# Tuning a Minibinder Against the Ribonuclease P Protein

The target is the protein component of bacterial ribonuclease P, the enzyme that trims the 5′ ends of precursor tRNAs. Its binding site combines an arginine-rich helical surface with loops near both ends of the chain.

Target sequence: MSSQELPATERIRRRPEFQRVYDTGARAHGKFMTVFTVANGGRSARLGVAATRKIGSAVERNRAKRLAREIFRRHKVAVGLDIVVVPRREMLHAPFANLEADYQSTLQRCGRGSSSARPARSHRPRPAKSV

Starting minibinder, 92 residues: MTLREGLIAARAQVPENMARSYLVEDPEDRSDYQEILRHLDEAVSRYVGGIGDEEAVLAHIREILRAAEDVLIDEPALAEERREAGELRAAV

Folding the sequences together gives this model.
């Protein structure tokens, strides 16, 4: 699988940016990942990946991040949307095509939820960069 | 240089790379990179010692090196380390 990098301008990197998406975004659960989205007011989509220690070792967490970045790169969204993917451990063992389908289906469901599902109280964020 | 020699040399660099890991500013990335370096040390040791299935150990080393590349993506002070990890991974 090609490992082209996402440009920094397409990555969500800082904790407050993740927190904004968690606090104000729509959420959907897939088989291999949870997806949060929020409009960013810009022209292009950005990806953040929150790979928690529940996935496993640093090697496994970074592999999950790499998979999510590849999926995003192959399935670019044409509008200004901040997307946070929270991988589950099962993502590491699934065929890539299944991950692609799950991402697209989950992202679609996220967009079909009312325009901004703001989980003001009931969620507990797990940012990739928890500091 | 053979693949074996390259992996041995990379393992020999782990103590220096560990010392330089403190140039990684984000604490979670720094912790991840340090963990990745420990995995590399152990995995190369297994390869050199002939422990376990060789193809599986080499596949694991490839993944460790990819993780090193990924964790250093935004670390210009460690750009050479990132490049070296990628070159070694391509050889594995």
């Amino acid at each position: 699988m090609s490992s082209q990098e996402l440009p920094a301008t397409e990555r969500i990197r800082r904790r407050p940016e993740f927190q904004r998406v968690y606090d104000t975004g729509a959420r959907a659960h897939g088989k291999f990942m949870t997806v949060f989205t929020v409009a960013n007011g810009g022209r292009s989509a950005r990806l953040g990946v929150a790979a928690t220690r529940k996935i496993g070792s640093a090697v496994e967490r970074n592999r999950a991040k790499r998979l999510a970045r590849e999926i995003f790169r192959r399935h670019k969204v044409a509008v200004g949307l901040d997307i946070v993917v929270v991988p589950r451990r099962e993502m590491l063992h699934a065929p890539f095509a299944n991950l692609e389908a799950d991402y697209q289906s989950t992202l679609q469901r996220c967009g079909r939820g009312s325009s901004s599902a703001r989980p003001a109280r009931s969620h507990r964020p797990r940012p990739a960069k928890s500091v | 240089m053979t693949l074996r020699e390259g992996l041995i040399a990379a393992r020999a660099q782990v103590p220096e790379n560990m010392a330089r890991s403190y140039l990684v500013e984000d604490p979670e990335d720094r912790s991840d990179y340090q963990e990745i370096l420990r995995h590399l040390d152990e995995a190369v040791s297994r390869y050199v010692g002939g422990i376990g299935d060789e193809e599986a150990v080499l596949a694991h080393i490839r993944e460790i090196l990819r993780a090193a590349e990924d964790v250093l993506i935004d670390e210009p002070a460690l750009a050479e380390e990132r490049r070296e990890a990628g070159e070694l991974r391509a050889a594995v």

All structures and binding effects described here are computed predictions, and none has been measured. Each variant mutates the baseline, meaning the best binder so far.

## Along the binder's helices

Problem: Does S45T make the binder–target association less stable?

Solution: No, predicted stability is about the same. Neither serine nor threonine at this helix 2 position keeps in contact with the target. The baseline stands.

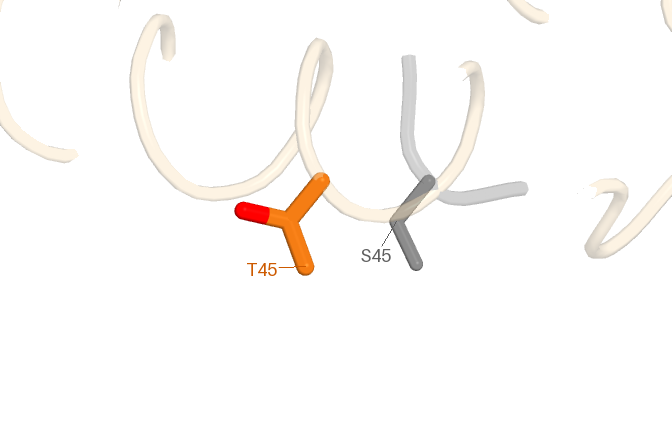
S45T, with the old side chain gray and the new one orange; target residues, blue in close-ups, are too distant to appear here. The close-ups each come from a single predicted structure, whose polar contacts are dashed; the text follows the consensus of the predictions, so the two can differ.

Problem: True or false: relative to the baseline, R82H would favor binding.

Solution: False; it is predicted to disfavor binding. Binder Arg82, in helix 4, forms a salt bridge with target Glu5. Histidine, shorter and mostly neutral, finds no lasting partner, so arginine stays.

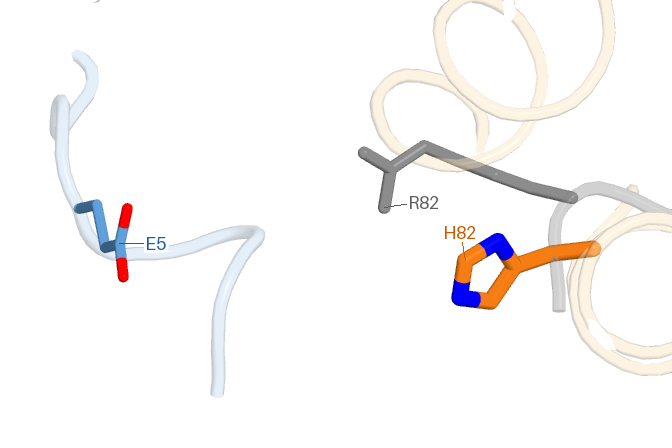
R82H beside target Glu5.

Problem: Could A67G weaken the interaction with the target?

Solution: Yes, weakening is predicted. Binder Ala67, in helix 3, rests against target Val59 and Asn62, which glycine only grazes. Other contacts come and go, but losing the methyl group plausibly loosens both packing and helix. Alanine stays.

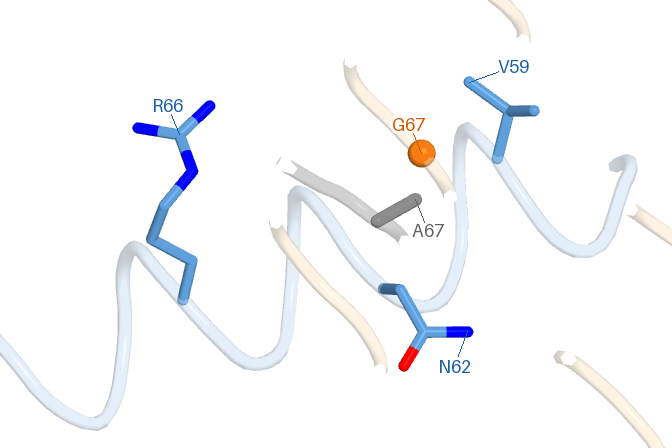
A67G with target Val59, Asn62 and Arg66.

Problem: How would E35R change the interaction?

Solution: It is predicted to weaken it greatly, and is dropped. Binder Glu35, in helix 2, lies against target Ser57 and Ala58, hydrogen-bonds to the latter's backbone and pairs with target Arg61. The arginine variant cannot be placed reliably, perhaps because attraction becomes repulsion.

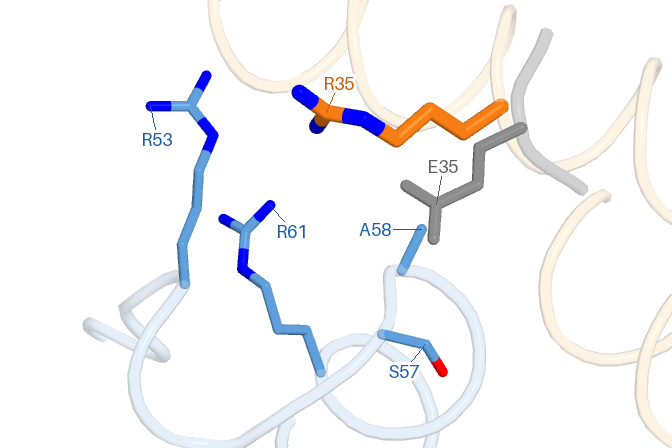
E35R with target Arg53, Ser57, Ala58 and Arg61.

## Around helix 3 and its neighbors

Problem: What is I36V+I73Q likely to do to binding?

Solution: Diminish it, by prediction, so neither mutation is kept. In binder helix 2, Val36 scarcely reaches target Ala58, where isoleucine packs. In the loop after helix 3, Gln73 trades packing against target Glu5 and Arg11 for a hydrogen bond to that arginine. Either loss of nonpolar contact could be responsible.

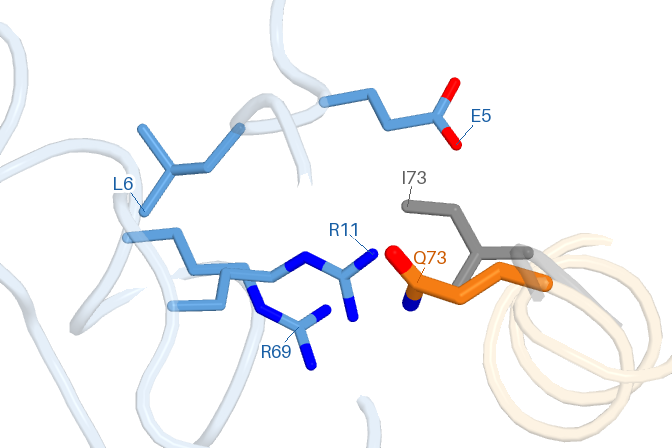
I73Q with target Glu5, Leu6, Arg11 and Arg69.

Problem: Would you expect V48L+R66Q to destabilize the complex?

Solution: No, the modelled complex is stabilized, and this variant becomes the baseline. Binder Arg66, in helix 3, sits against the target's own Arg66; glutamine keeps the packing without the like charge. Binder Glu28 also gains a salt bridge to target Arg15. Binder position 48, in helix 2, has no lasting contact either way, so reduced repulsion is the likelier cause, though neither mutation is tested alone.

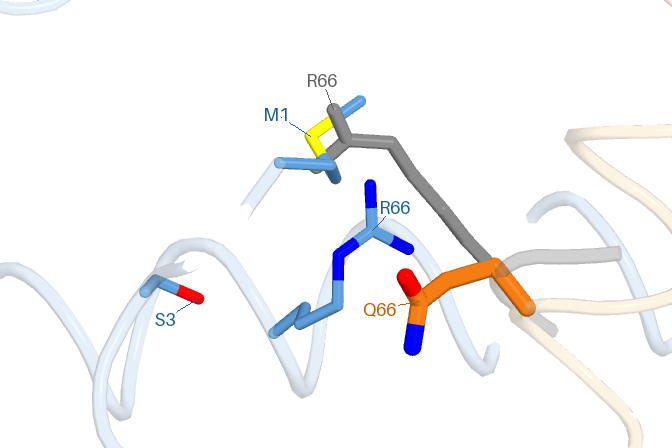
R66Q with target Met1, Ser3 and Arg66.

Problem: Does A67D make the association less stable?

Solution: Yes, predicted association becomes far less stable, and the variant is discarded. Binder Ala67 touches target Val59, whereas aspartate yields no dependable bound arrangement. Burying a charge against valine is probably costly.

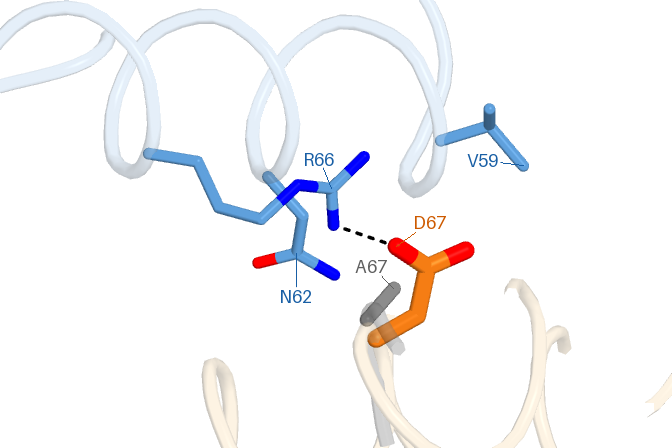
A67D with target Val59, Asn62 and Arg66.

Problem: True or false: relative to the baseline, A67H would favor binding.

Solution: False; it is expected to disfavor binding strongly. Alanine's fit against target Val59 gives way to an uncertain placement. With glycine, aspartate and histidine all faring worse, the space seems sized for a methyl group. Binder Ala67 remains.

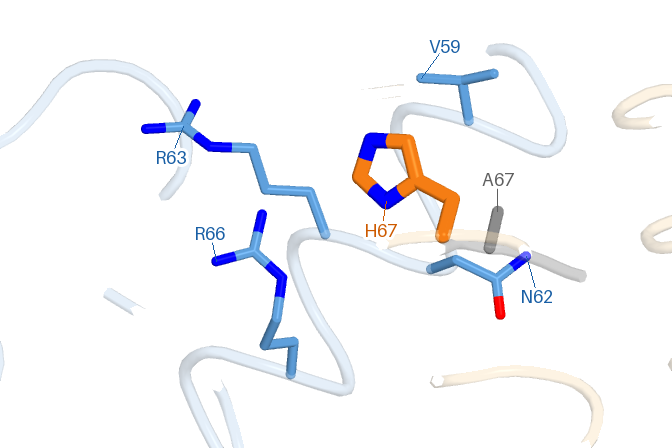
A67H with target Val59, Asn62, Arg63 and Arg66.

## The target's N-terminal loop and Val59

Problem: Could D74E weaken the interaction?

Solution: Yes, the computed interaction weakens, so aspartate stays. Either acid at this binder loop position forms salt bridges with target Arg11 and Arg13. Binder Asp70 gains a hydrogen bond to target Ser3, but binder Ile73 leaves target Arg11 and binder Glu28 loses target Arg15. The longer side chain may shift the fit.

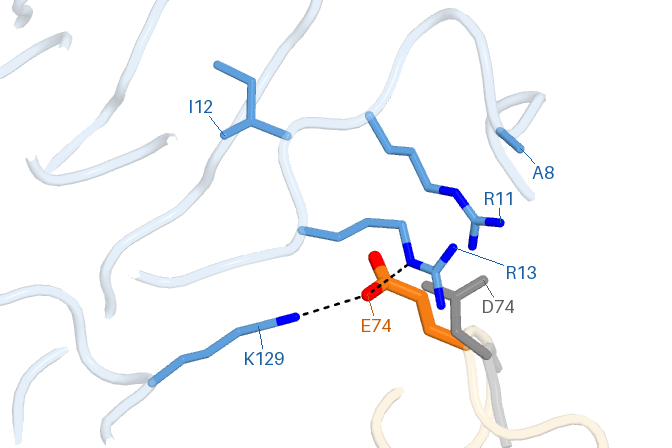
D74E with target Ala8, Arg11, Ile12, Arg13 and Lys129.

Problem: How would E25M+H39N change the interaction?

Solution: It is predicted to weaken it, leaving the baseline unchanged. Binder loop position 25 has no steady partner before or after. In helix 2, His39 leans on target Val59, which the smaller asparagine only brushes. That loss is the likelier cause, though it is not isolated.

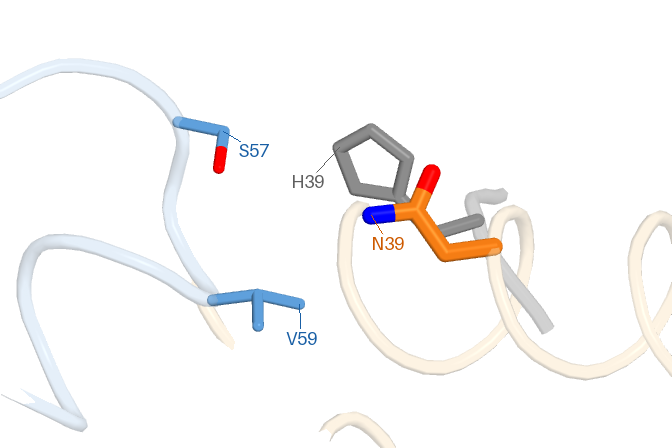
H39N with target Ser57 and Val59.

Problem: What is I64L+R82F likely to do to binding?

Solution: Likely nothing, by prediction, and the baseline stands. In binder helix 3, Leu64 packs against target Val59, which isoleucine hardly reaches, while Phe82 gives up the salt bridge to target Glu5. Elsewhere, binder Asp32 and Val71 gain contacts as Glu28 and His39 lose some. Gains and losses may cancel.

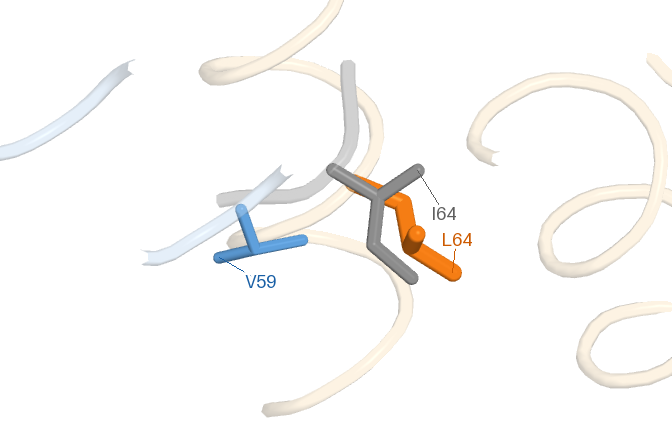
I64L beside target Val59.

Problem: Would you expect I73M to destabilize the complex?

Solution: No, stabilization is predicted, and Met73 joins the baseline. Binder Ile73 touches target Glu5 and Arg11; methionine keeps only the arginine, while binder Glu28 gains a hydrogen bond to the backbone of target Lys129. A flexible nonpolar chain may suit the arginine's hydrocarbon stem, but the contacts do not clearly explain the gain.

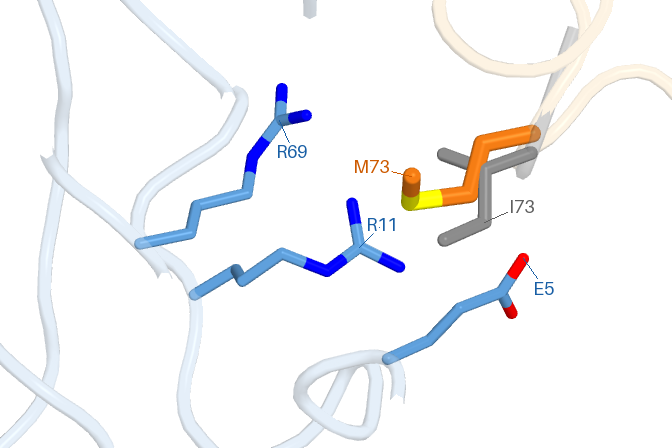
I73M with target Glu5, Arg11 and Arg69.

## The target's C-terminal tail

Problem: Does D26L+D29F make the association less stable?

Solution: Yes, far less stable in the prediction, so both aspartates stay. Binder loop residue Asp26 pairs with target Lys129, whereas leucine merely skims target Val131. In helix 2, Phe29 loses aspartate's faint contact with that lysine. Binder Glu28 also loses its salt bridge and hydrogen bond, suggesting that this acidic stretch works as a unit.

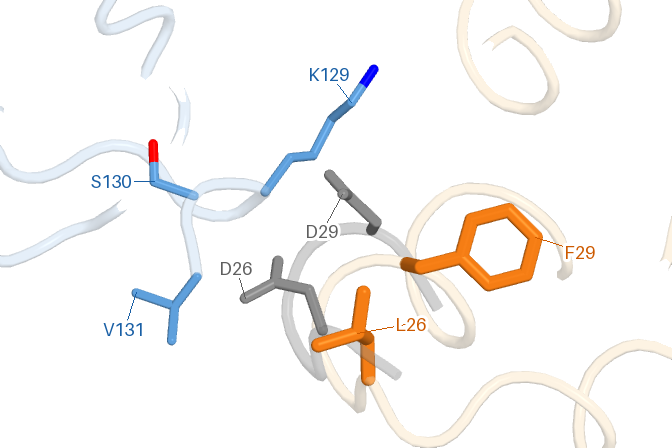
D26L+D29F with target Lys129, Ser130 and Val131.

Problem: True or false: relative to the baseline, E28V+S31T would favor binding.

Solution: False; this helix 2 pair is predicted to disfavor binding and is set aside. Valine forfeits binder Glu28's salt bridge to target Arg15 and its hold on target Ala128 and Lys129. Threonine loses binder Ser31's hydrogen bond to target Arg53. A new bridge from binder Asp70 to target Arg69 apparently cannot compensate.

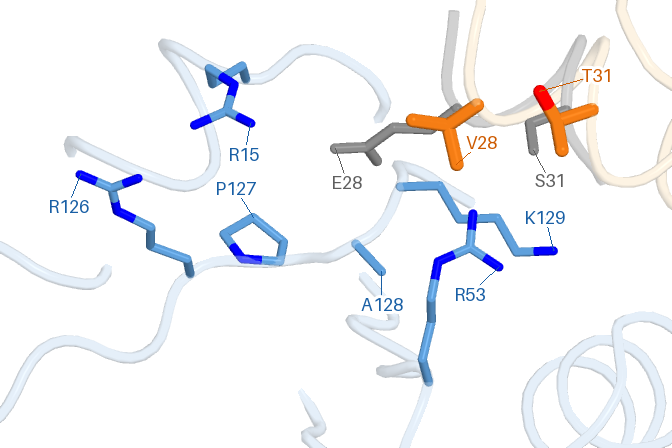
E28V+S31T with target Arg15, Arg53 and Arg126 through Lys129.

## Across the target's helical face

Problem: Could E63R+D70N weaken the interaction?

Solution: Yes, severe weakening is predicted, and the baseline holds. In binder helix 3, Glu63 only grazes target Val59 and Arg63, and its replacement puts a positive charge beside that arginine. Binder Asn70 loses aspartate's salt bridge to target Arg66, and binder Glu28 parts from target Arg15. Both charge changes may contribute.

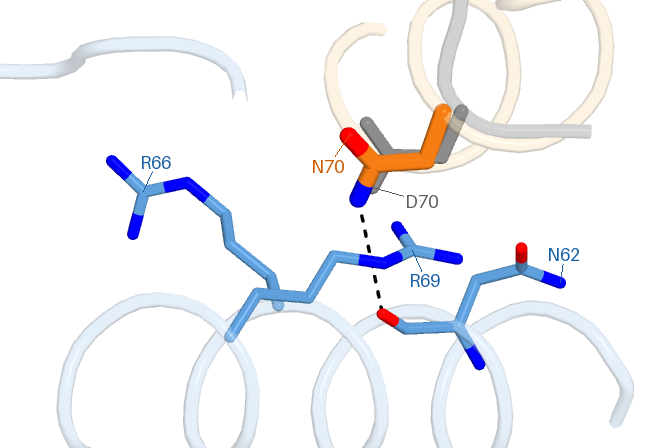
D70N with target Asn62, Arg66 and Arg69.

Problem: How would E35Q+D74N change the interaction?

Solution: It is expected to weaken it greatly, so both acids stay. Binder Gln35 still touches target Ala58 but loses the backbone hydrogen bond and the bridge to target Arg61. Binder Asn74 loses the bridges to target Arg11 and Arg13. These amides roughly preserve shape, which points to charge as the cause, although their separate shares are unknown.

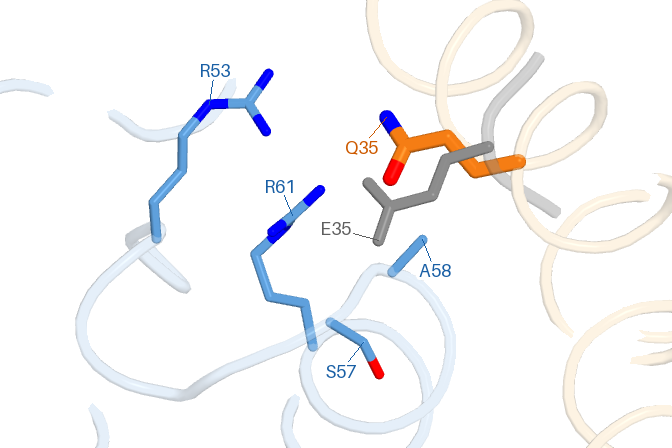
E35Q with target Arg53, Ser57, Ala58 and Arg61.

## The whole interface

The best design carries V48L+R66Q+I73M and is predicted to bind far better than the start, with a confidently modelled interface.

Its sequence: MTLREGLIAARAQVPENMARSYLVEDPEDRSDYQEILRHLDEAVSRYLGGIGDEEAVLAHIREILQAAEDVLMDEPALAEERREAGELRAAV

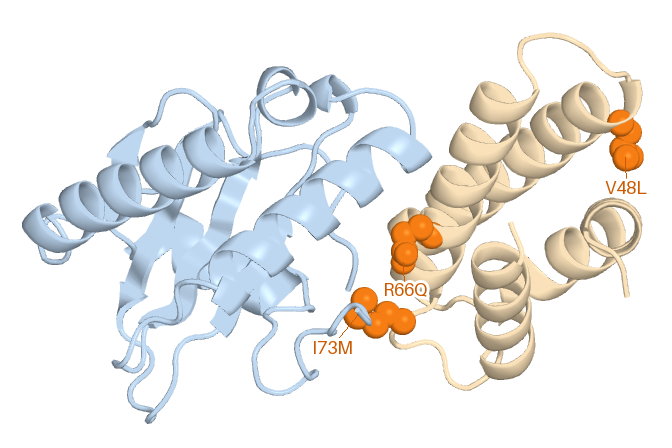
The final complex, with the target pale blue, the binder pale orange and side chains that differ from the start as orange spheres.

The predictions favor an acidic binder face against this basic target. Binder Asp32 and Glu35 meet target Arg61, binder Asp74 meets target Arg11 and Arg13, and binder Asp70 meets target Arg66. Binder Asp26 and Glu28 hold the target's tail, with Glu28 also reaching target Arg15. Binder Ser31 adds a hydrogen bond to target Arg53, and binder Arg82 pairs with target Glu5, although its loss appears tolerable alongside I64L.

For packing, the predictions favor alanine at binder position 67, Ile36 and His39 over the target's Ala58 and Val59, methionine at binder position 73 and probably neutral glutamine at 66. They disfavor placing positive charges beside target arginines, neutralizing the paired acids, lengthening binder Asp74, and either shrinking or enlarging binder Ala67.